Nanobody design against a DUF1844 domain-containing protein

The surface this nanobody covers is mostly helical, with hydrophobic side chains interspersed among serines, amides and acidic residues. It belongs to a DUF1844 domain-containing protein from Elusimicrobiota. Every structure and every effect on binding described here is computed, and none is measured.

Target sequence: MAEEQKLDFDVYFFNLLMMFASAAWQQLGKTASPVDGKISKDIKGAQTTINMLLMLRDKTKGNLNKKEEEMLISTISDLQINFADEAAKPENKIEEKKEEHKHSKDCGCH

Starting nanobody sequence: QVKLEESGGGSVQAGGSLRLSCAASGHTELPVYMGWFRQVPGKEREGVARINLYLGRTWYADSVRDRFTISQDNAKNTVYLQMNSLKLEDTAIYYCTLIEIIDIDKGRFDEVWGQGTQVTVSS

Computed backbone of the complex, before any changes:
Amino acid sequence: MAEEQKLDFDVYFFNLLMMFASAAWQQLGKTASPVDGKISKDIKGAQTTINMLLMLRDKTKGNLNKKEEEMLISTISDLQINFADEAAKPENKIEEKKEEHKHSKDCGCH
Amino acid sequence: QVKLEESGGGSVQAGGSLRLSCAASGHTELPVYMGWFRQVPGKEREGVARINLYLGRTWYADSVRDRFTISQDNAKNTVYLQMNSLKLEDTAIYYCTLIEIIDIDKGRFDEVWGQGTQVTVSS
Repeated sequence: MAEEQKLDFDVYFFNLLMMFASAAWQQLGKTASPVDGKISKDIKGAQTTINMLLMLRDKTKGNLNKKEEEMLISTISDLQINFADEAAKPENKIEEKKEEHKHSKDCGCH
Repeated sequence: QVKLEESGGGSVQAGGSLRLSCAASGHTELPVYMGWFRQVPGKEREGVARINLYLGRTWYADSVRDRFTISQDNAKNTVYLQMNSLKLEDTAIYYCTLIEIIDIDKGRFDEVWGQGTQVTVSS
């Protein structure tokens, strides 16, 4: 019954992670919507999806093996870097900058 | 300390090819990206290409898309930049970069830079 271990991770964990990552990539405008085939951006939605993955990291702490932790960390980091790139673009920055005019940064939320 | 060692720069005629290499060493357990920036003297540095070391996902600047290819070795500590169909505008100092996680909860990363290698394209 003991097959050689070909997968060093829980496949359900991987599938869940990929579902959230796919949603985040679509929200960042990197892939087309499966509903209408169009590319659009939802930068606030992308931030929410990234926060959900950070919550998943917190809730699974101590219960992931090394491979699973590396998958999760690398996925979150990849999304965060690309989120920062997209949020800095002029077509996205004007709307967010006006709404978030120093308020969140000045209130010391960091 | 993470250290980056670049190689492969030099001079080439327009239309030619060069291959840059960058080897990372140090105590980085899970670096996120390695990649390349370039700088023409007197201008801002610009990103050229990057690769996620674990996921294999790549990004390219529009100006080099379809001409440059970033890849990595199996040990994930060396990246290569294959530069084909080189143009005069590709002349620059090319810097290897590595991005480390500082605080993933706050989305904070640190960039480690190599010393740079000159690429010169002539007509």

Residues are numbered sequentially along each chain, without an antibody scheme. In the starting model, all three binding loops meet the target between Glu70 and Asp85. CDR1 contributes Leu30, Val32 and Tyr33; CDR2 contributes Arg50, Tyr54, Leu55 and Arg57; and CDR3 contributes Ile101, Ile104, Asp105 and Phe109. Each round applies script-chosen mutations to the incumbent, the best design so far, and compares the result with it.

Round 1. For the N52Y/L55E variant, predicted binding deteriorates sharply. In the incumbent, binder Asn52 grazes target Ser74 and Asp78, and binder Leu55 rests against the same pair. The variant cannot be placed reliably, so its contacts are unknown. A glutamate near target Asp78 could be repelled, but its effect cannot be separated from the tyrosine's. The starting design stays.

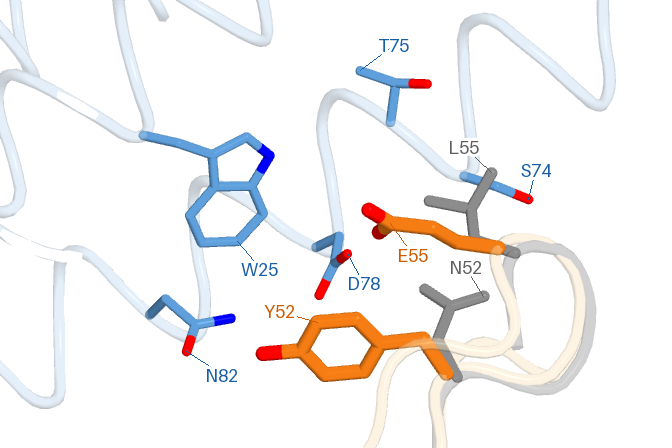
L55E/N52Y overlaid on the incumbent's pose near target Ser74, Asp78 and Asn82, with old side chains in gray, new ones in orange and target residues in blue. In every panel, a dashed line is a polar contact in that particular model; some don't hold up in repeat predictions, and the text doesn't count them.

Round 2. Scored Y54F/L55Y/I104L. Predicted verdict: gain. Binder Phe54 keeps the tyrosine's contacts with target Glu70 and Ser74 and adds Lys67 and Met71. Binder Tyr55 stays against target Ser74, trading the leucine's contact with Asp78 for hydrogen bonds to Thr75 and the Met71 backbone. Binder Leu104 retains the packing with target Ile73 and Ile76 and the backbone hydrogen bond to Gln80, and also reaches target Leu54, Arg57 and Ser77.

Tyrosine supplies a hydroxyl that leucine lacks, and leucine branches farther from the backbone than isoleucine, which may suit the hydrophobic patch. Either could contribute, though no mutation is isolated. All three enter the incumbent.

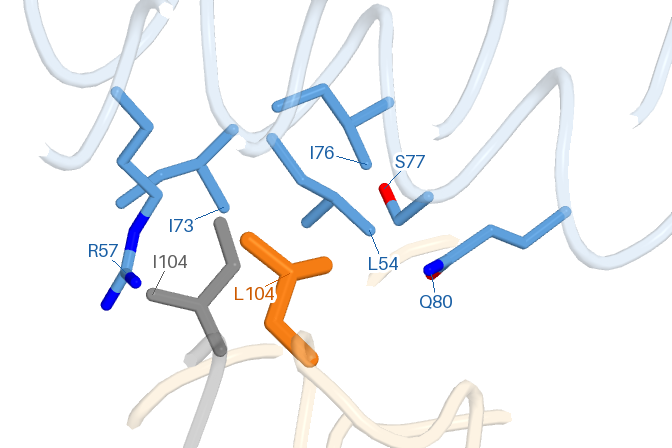
I104L among target Leu54, Arg57, Ile73, Ile76, Ser77 and Gln80.

Round 3. Once Y55R/L104A is in the sequence, affinity is expected to be much lower. No dependable complex emerges. Alanine is too short to fill the space that binder Leu104 occupies between target Leu54, Ile73 and Ile76, and a flexible arginine is unlikely to reproduce the hydrogen-bond geometry of binder Tyr55. Both are plausible causes, and the pair is dropped.

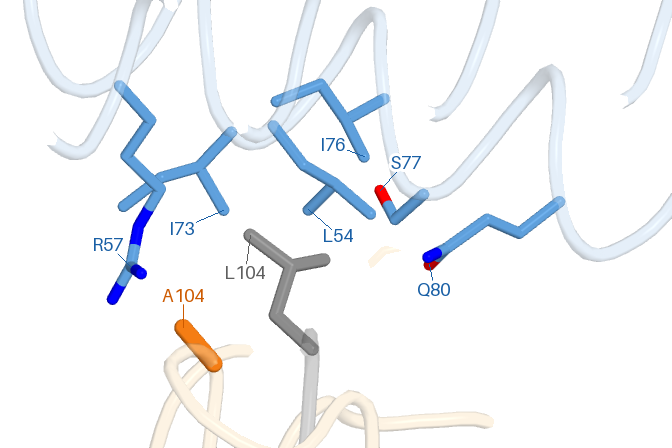
L104A overlaid on the incumbent's pose, beside target Leu54, Ile73 and Ile76.

Round 4. For the Y33W/R50E variant, modelled binding deteriorates greatly. In the incumbent, binder Tyr33 hydrogen-bonds to target Asp78 and Asn82 and lies against Ile81, while binder Arg50 forms a salt bridge with target Asp85. The variant's placement is uncertain. Tryptophan is bulkier and has no hydroxyl, and glutamate would face a like charge, so both sites may suffer. The incumbent stands.

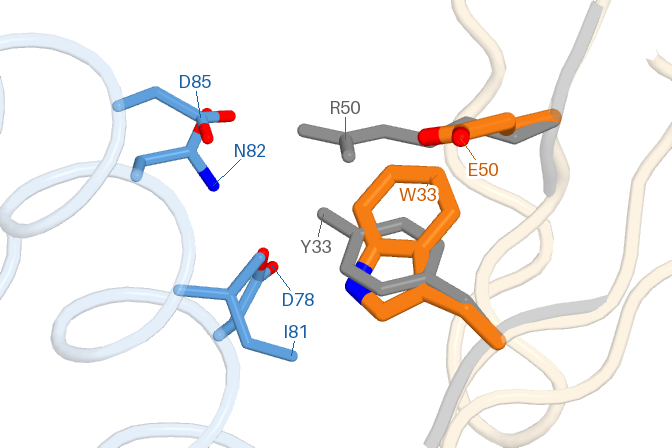
Y33W/R50E superimposed on the incumbent's pose, with target Asp78, Ile81, Asn82 and Asp85.

Round 5. Scored Y33N/N52R/R57Y. Predicted verdict: large loss. Binder Asn33 holds none of the tyrosine's contacts. Binder Asn52, which hydrogen-bonds to target Asp78 in the incumbent, becomes an arginine that only brushes Asp78 and the target's terminal Cys109 and His110. Binder Arg57 lies against target Trp25 and pairs with Asp78, whereas its tyrosine replacement merely skims target His110.

The pose shifts, and binder Tyr55 loses its bond to the target Met71 backbone. Removing so many partners of target Asp78 at once probably loosens the middle of the interface. Nothing is kept.

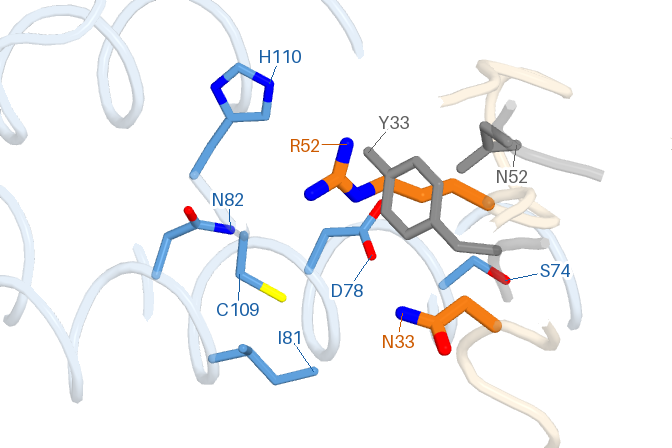
Y33N/N52R with target Asp78, Ile81, Asn82, Cys109 and His110.

Round 6. With Y33R/R50S/I99L in the sequence, predicted affinity is lower. Binder Arg33 makes only glancing contact with target Asp78, Ile81 and Asn82, and binder Ser50 gives up the salt bridge to target Asp85. Binder Leu99 sits more firmly against target Ile81 than the isoleucine does, but binder Tyr55 again loses its bond to target Met71. The added packing apparently cannot offset the lost polar contacts, and the variant is set aside.

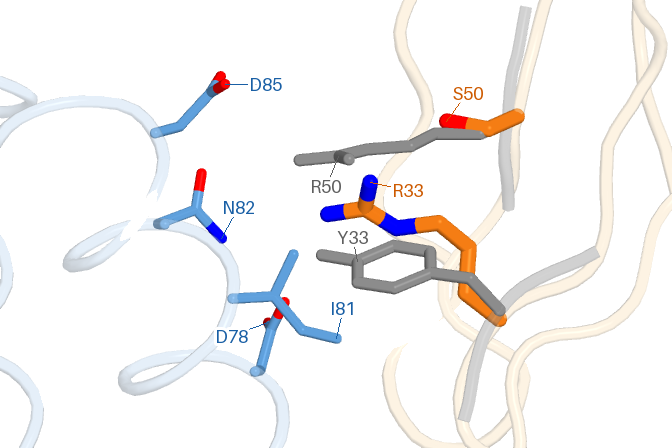
Y33R/R50S beside target Asp78, Ile81, Asn82 and Asp85.

Round 7. For the N52T/Y55V variant, binding is predicted to deteriorate severely. The model settles on no trustworthy arrangement. Valine cannot make the hydrogen bonds from binder Tyr55 to target Met71 and Thr75, and threonine may not reach target Asp78 as binder Asn52 does. These short, branched side chains may leave CDR2 poorly seated. Neither is retained.

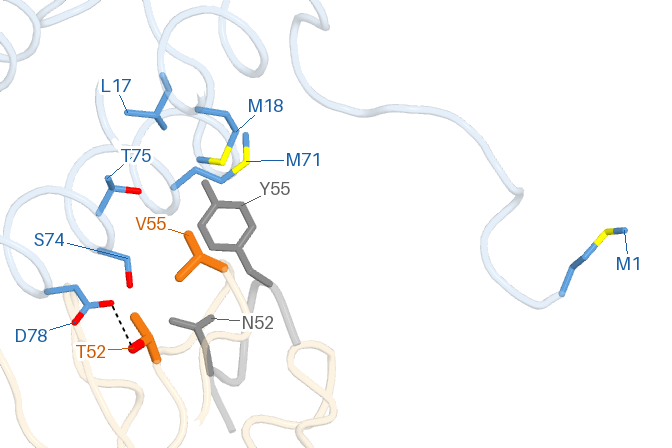
Y55V/N52T near target Met18, Met71, Ser74, Thr75 and Asp78.

Round 8. Scored R57I/K106I/F109R. Computed verdict: large loss. Binder Lys106 has no persistent target contact to lose, but the other two sites do. Isoleucine cannot replace the salt bridge from binder Arg57 to target Asp78, and arginine puts a charge where binder Phe109 covers target Ser77, Gln80 and Ile81. Without a credible model of the complex, these remain inferred causes. The incumbent is unchanged.

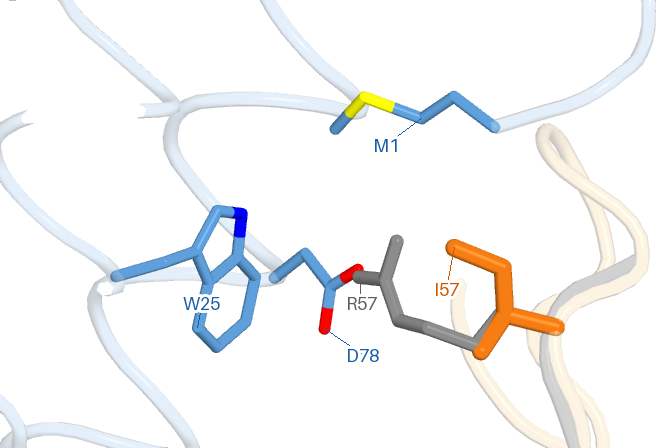
R57I overlaid on the incumbent's pose, with target Met1, Trp25 and Asp78.

Round 9. Once V32K/F54Y is in the sequence, affinity is expected to be lower. Binder Val32 nestles against target Ser77 and Ile81, while lysine there finds no lasting contact. Binder Tyr54 touches the same target residues as Phe54, and binder Tyr33 gains contact with target Ser77 and hydrogen bonds to the Ser74 and Asp78 backbone. The lost valine packing is the likelier cause, though it is not isolated. Despite the extra hydrogen bonds, the variant is dropped.

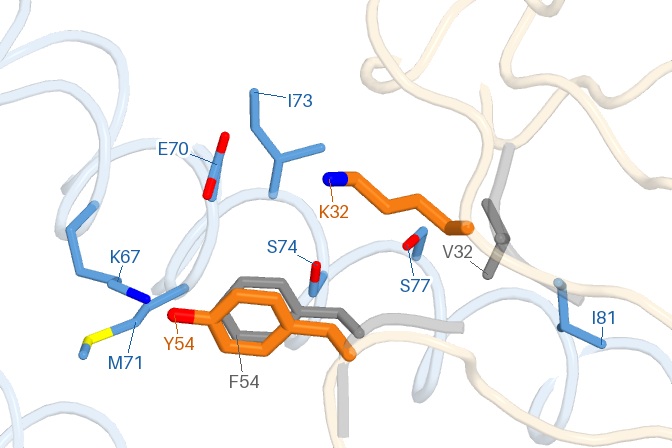
F54Y/V32K along target Lys67, Glu70, Met71, Ser74, Ser77 and Ile81.

Round 10. For the V32F/D105Y variant, computed binding deteriorates steeply. Its position on the target is unresolved. Phenylalanine may be too large for the place binder Val32 takes beside target Ser77 and Ile81. Replacing binder Asp105 removes a like charge near target Asp58, but also sacrifices a salt bridge to target Arg57. Both mutations are discarded.

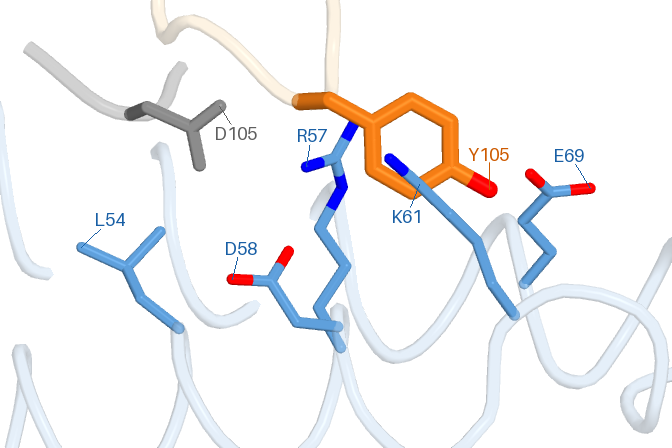
D105Y superimposed on the incumbent's pose, near target Leu54, Arg57 and Asp58.

Round 11. Scored Y33S/F109L. Predicted verdict: large loss. Binder Tyr33 and Phe109 both lean on target Ile81 in the incumbent, and this variant shrinks both. Serine is also probably too short for the tyrosine's hydrogen bonds to target Asp78 and Asn82. Reduced coverage of the helix is a reasonable explanation, with no reliable pose to confirm it. The incumbent stays.

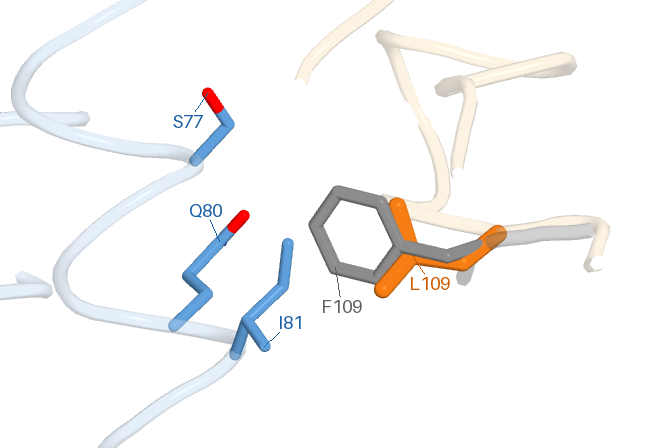
F109L overlaid on the incumbent's pose, facing target Ser77, Gln80 and Ile81.

Round 12. With Y55L/L104I/K106R in the sequence, modelled affinity is much lower. Binder Leu55 lacks the tyrosine's hydrogen bonds and only grazes target Asp78. Binder Ile104 keeps target Ile73, Ile76 and Gln80 but lets go of Leu54, Arg57 and Ser77. Binder Arg106, like the lysine, has no stable partner. Elsewhere, binder Phe109 trades target Ser77 and Gln80 for Ala84, and binder Ile99 closes on target Ile81.

Two of these mutations undo changes from round 2, suggesting that Tyr55, Leu104 or both matter to that gain. The variant is not kept.

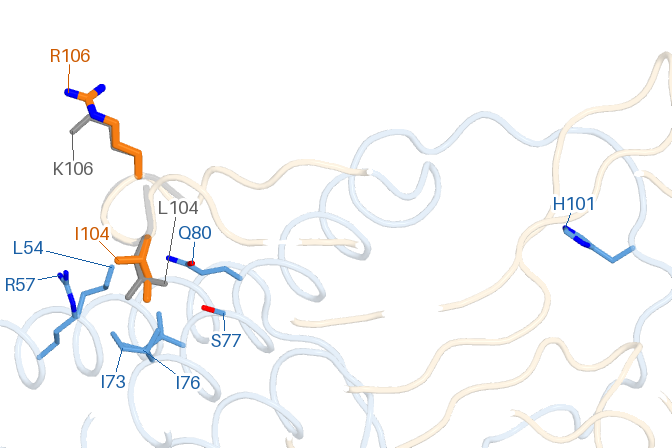
L104I/K106R with target Leu54, Arg57, Ile73, Ile76, Gln80 and His101.

Round 13. For the R57D/L104N/F109I variant, predicted binding deteriorates greatly. No convincing complex is found. Aspartate at binder position 57 would confront target Asp78 with its own charge, asparagine would bring a polar amide to the patch around target Ile73 and Ile76, and isoleucine removes the ring over target Gln80 and Ile81. Any of these could hurt, and none is carried forward.

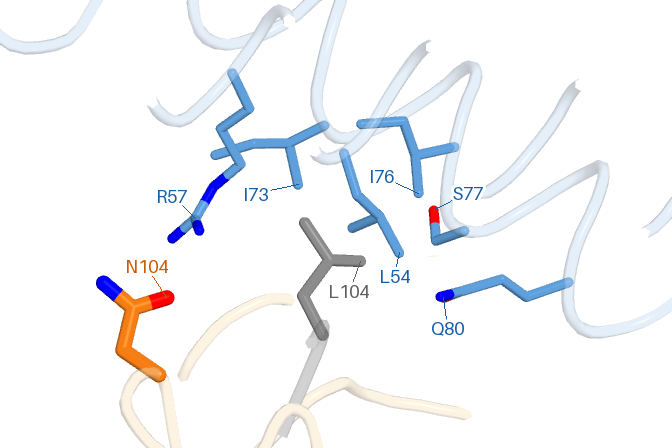
L104N superimposed on the incumbent's pose, among target Leu54, Ile73, Ile76 and Gln80.

Round 14. Scored F54N/Y55L. Computed verdict: large loss. The incumbent's neighbouring CDR2 rings cover the target from Lys67 to Thr75. Asparagine offers less nonpolar surface to target Met71, and a leucine side chain cannot hydrogen-bond. The variant's pose is too uncertain to inspect, but the result agrees with rounds 3, 7 and 12, which also remove binder Tyr55 alongside other changes. The incumbent holds.

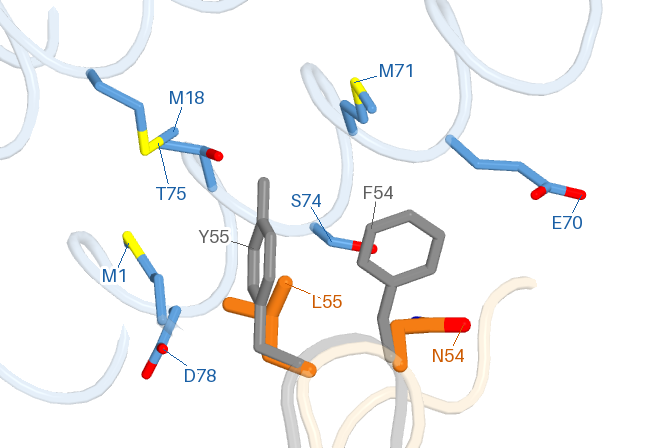
Y55L/F54N overlaid on the incumbent's pose, near target Glu70, Met71, Ser74 and Thr75.

Round 15. Once N52Y/I99V is in the sequence, affinity is expected to be higher. Binder Tyr52 replaces the asparagine's hydrogen bond to target Asp78 with packing against that residue, and extends to hydrogen-bond with target Asn82. Binder Val99, like the isoleucine, only brushes target Ile81. The pose shifts, and target Asp78 loses both its contacts with binder Tyr33 and its salt bridge with binder Arg57.

The new contacts point to Tyr52, although an indirect contribution from Val99 cannot be excluded. N52Y also appears in round 1, so that loss may reflect L55E or the different background. Both mutations join the incumbent.

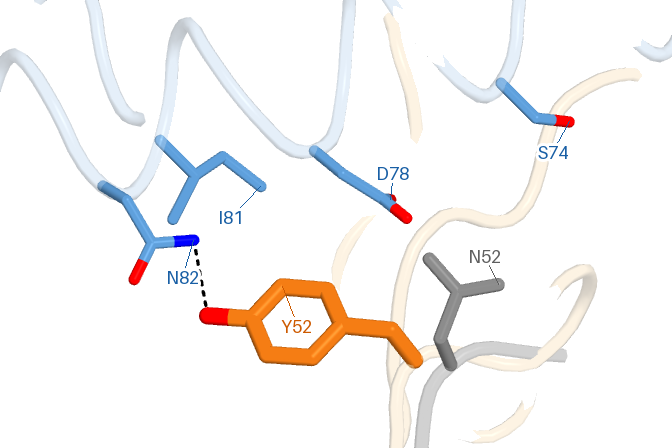
N52Y beside target Ser74, Asp78, Ile81 and Asn82.

Round 16. For the V99S/R108W variant, modelled binding deteriorates sharply. It cannot be positioned with confidence, yet in the incumbent binder Val99 scarcely meets target Ile81 and binder Arg108 has no regular target contact. The contacts do not explain this result, though a change in the shape of CDR3 is possible. The pair is dropped.

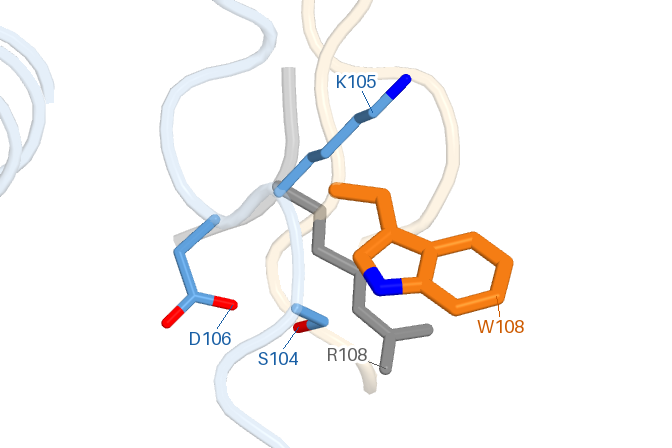
R108W overlaid on the incumbent's pose, with target Ser104, Lys105 and Asp106.

Round 17. Scored L30G/G107S. Predicted verdict: gain. Binder Gly107 only skims target Gln80, whereas serine hydrogen-bonds to it. Binder Leu30, which touches target Ile73 in the starting model, has no sustained contact in the incumbent, and glycine makes none either. The new hydrogen bond is the visible explanation, but altered CDR1 flexibility could also contribute. Both mutations are kept.

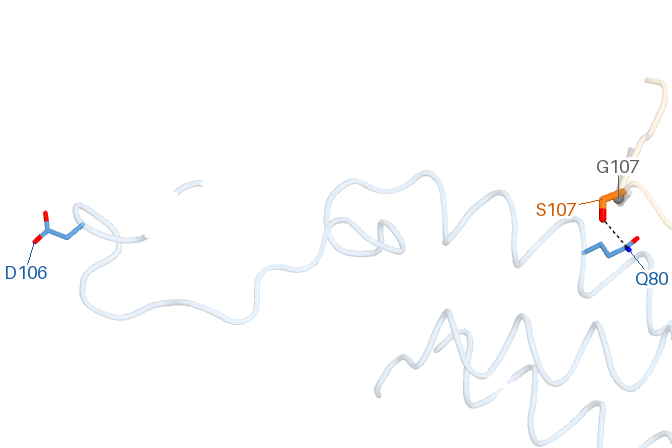
G107S with target Gln80 and Asp106.

The round 17 design is the best overall, carrying L30G/N52Y/Y54F/L55Y/I99V/I104L/G107S. Its predicted binding is far better than that of the starting nanobody, and its interface is modelled with confidence.

Final nanobody sequence: QVKLEESGGGSVQAGGSLRLSCAASGHTEGPVYMGWFRQVPGKEREGVARIYLFYGRTWYADSVRDRFTISQDNAKNTVYLQMNSLKLEDTAIYYCTLVEIIDLDKSRFDEVWGQGTQVTVSS

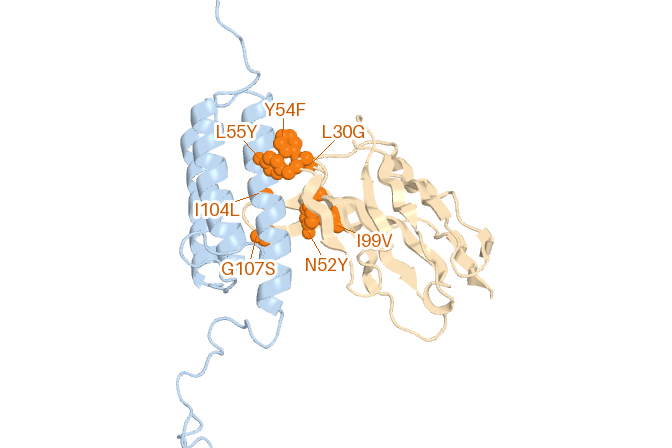
The whole final complex, with the target in pale blue, the binder in pale orange and side chains that differ from the start as orange spheres.

Because every round changes several residues, the preferences of individual positions are inferred. The predictions favor aromatic side chains in CDR2: Phe54 against target Glu70, Met71 and Ser74; Tyr55 touching target Met18 and hydrogen-bonding to Thr75 and the Met71 backbone; and Tyr52 lying across target Asp78 to reach Asn82. In CDR3 they favor Leu104 in the patch formed by target Leu54, Ile73 and Ile76, with its backbone and the small, polar Ser107 both bonding to target Gln80.

Around target Ser77 and Ile81, the favored design combines the aliphatic binder residues Val32 and Ile101 with the rings of Tyr33 and Phe109. It keeps opposite charges paired, binder Arg50 with target Asp85 and binder Asp105 with target Arg57. Binder Arg57 remains against target Trp25, while its salt bridge to Asp78 appears dispensable in the final pose.

The predictions disfavor variants that bring acidic side chains near target Asp78 or Asp85, put charged or polar residues at binder positions 32, 104 or 109, or replace the rings at 33, 55 and 109. They also counsel caution with a bulky residue at position 32, and with drastic changes at 99 and 108, even though those two positions have little direct contact with the target.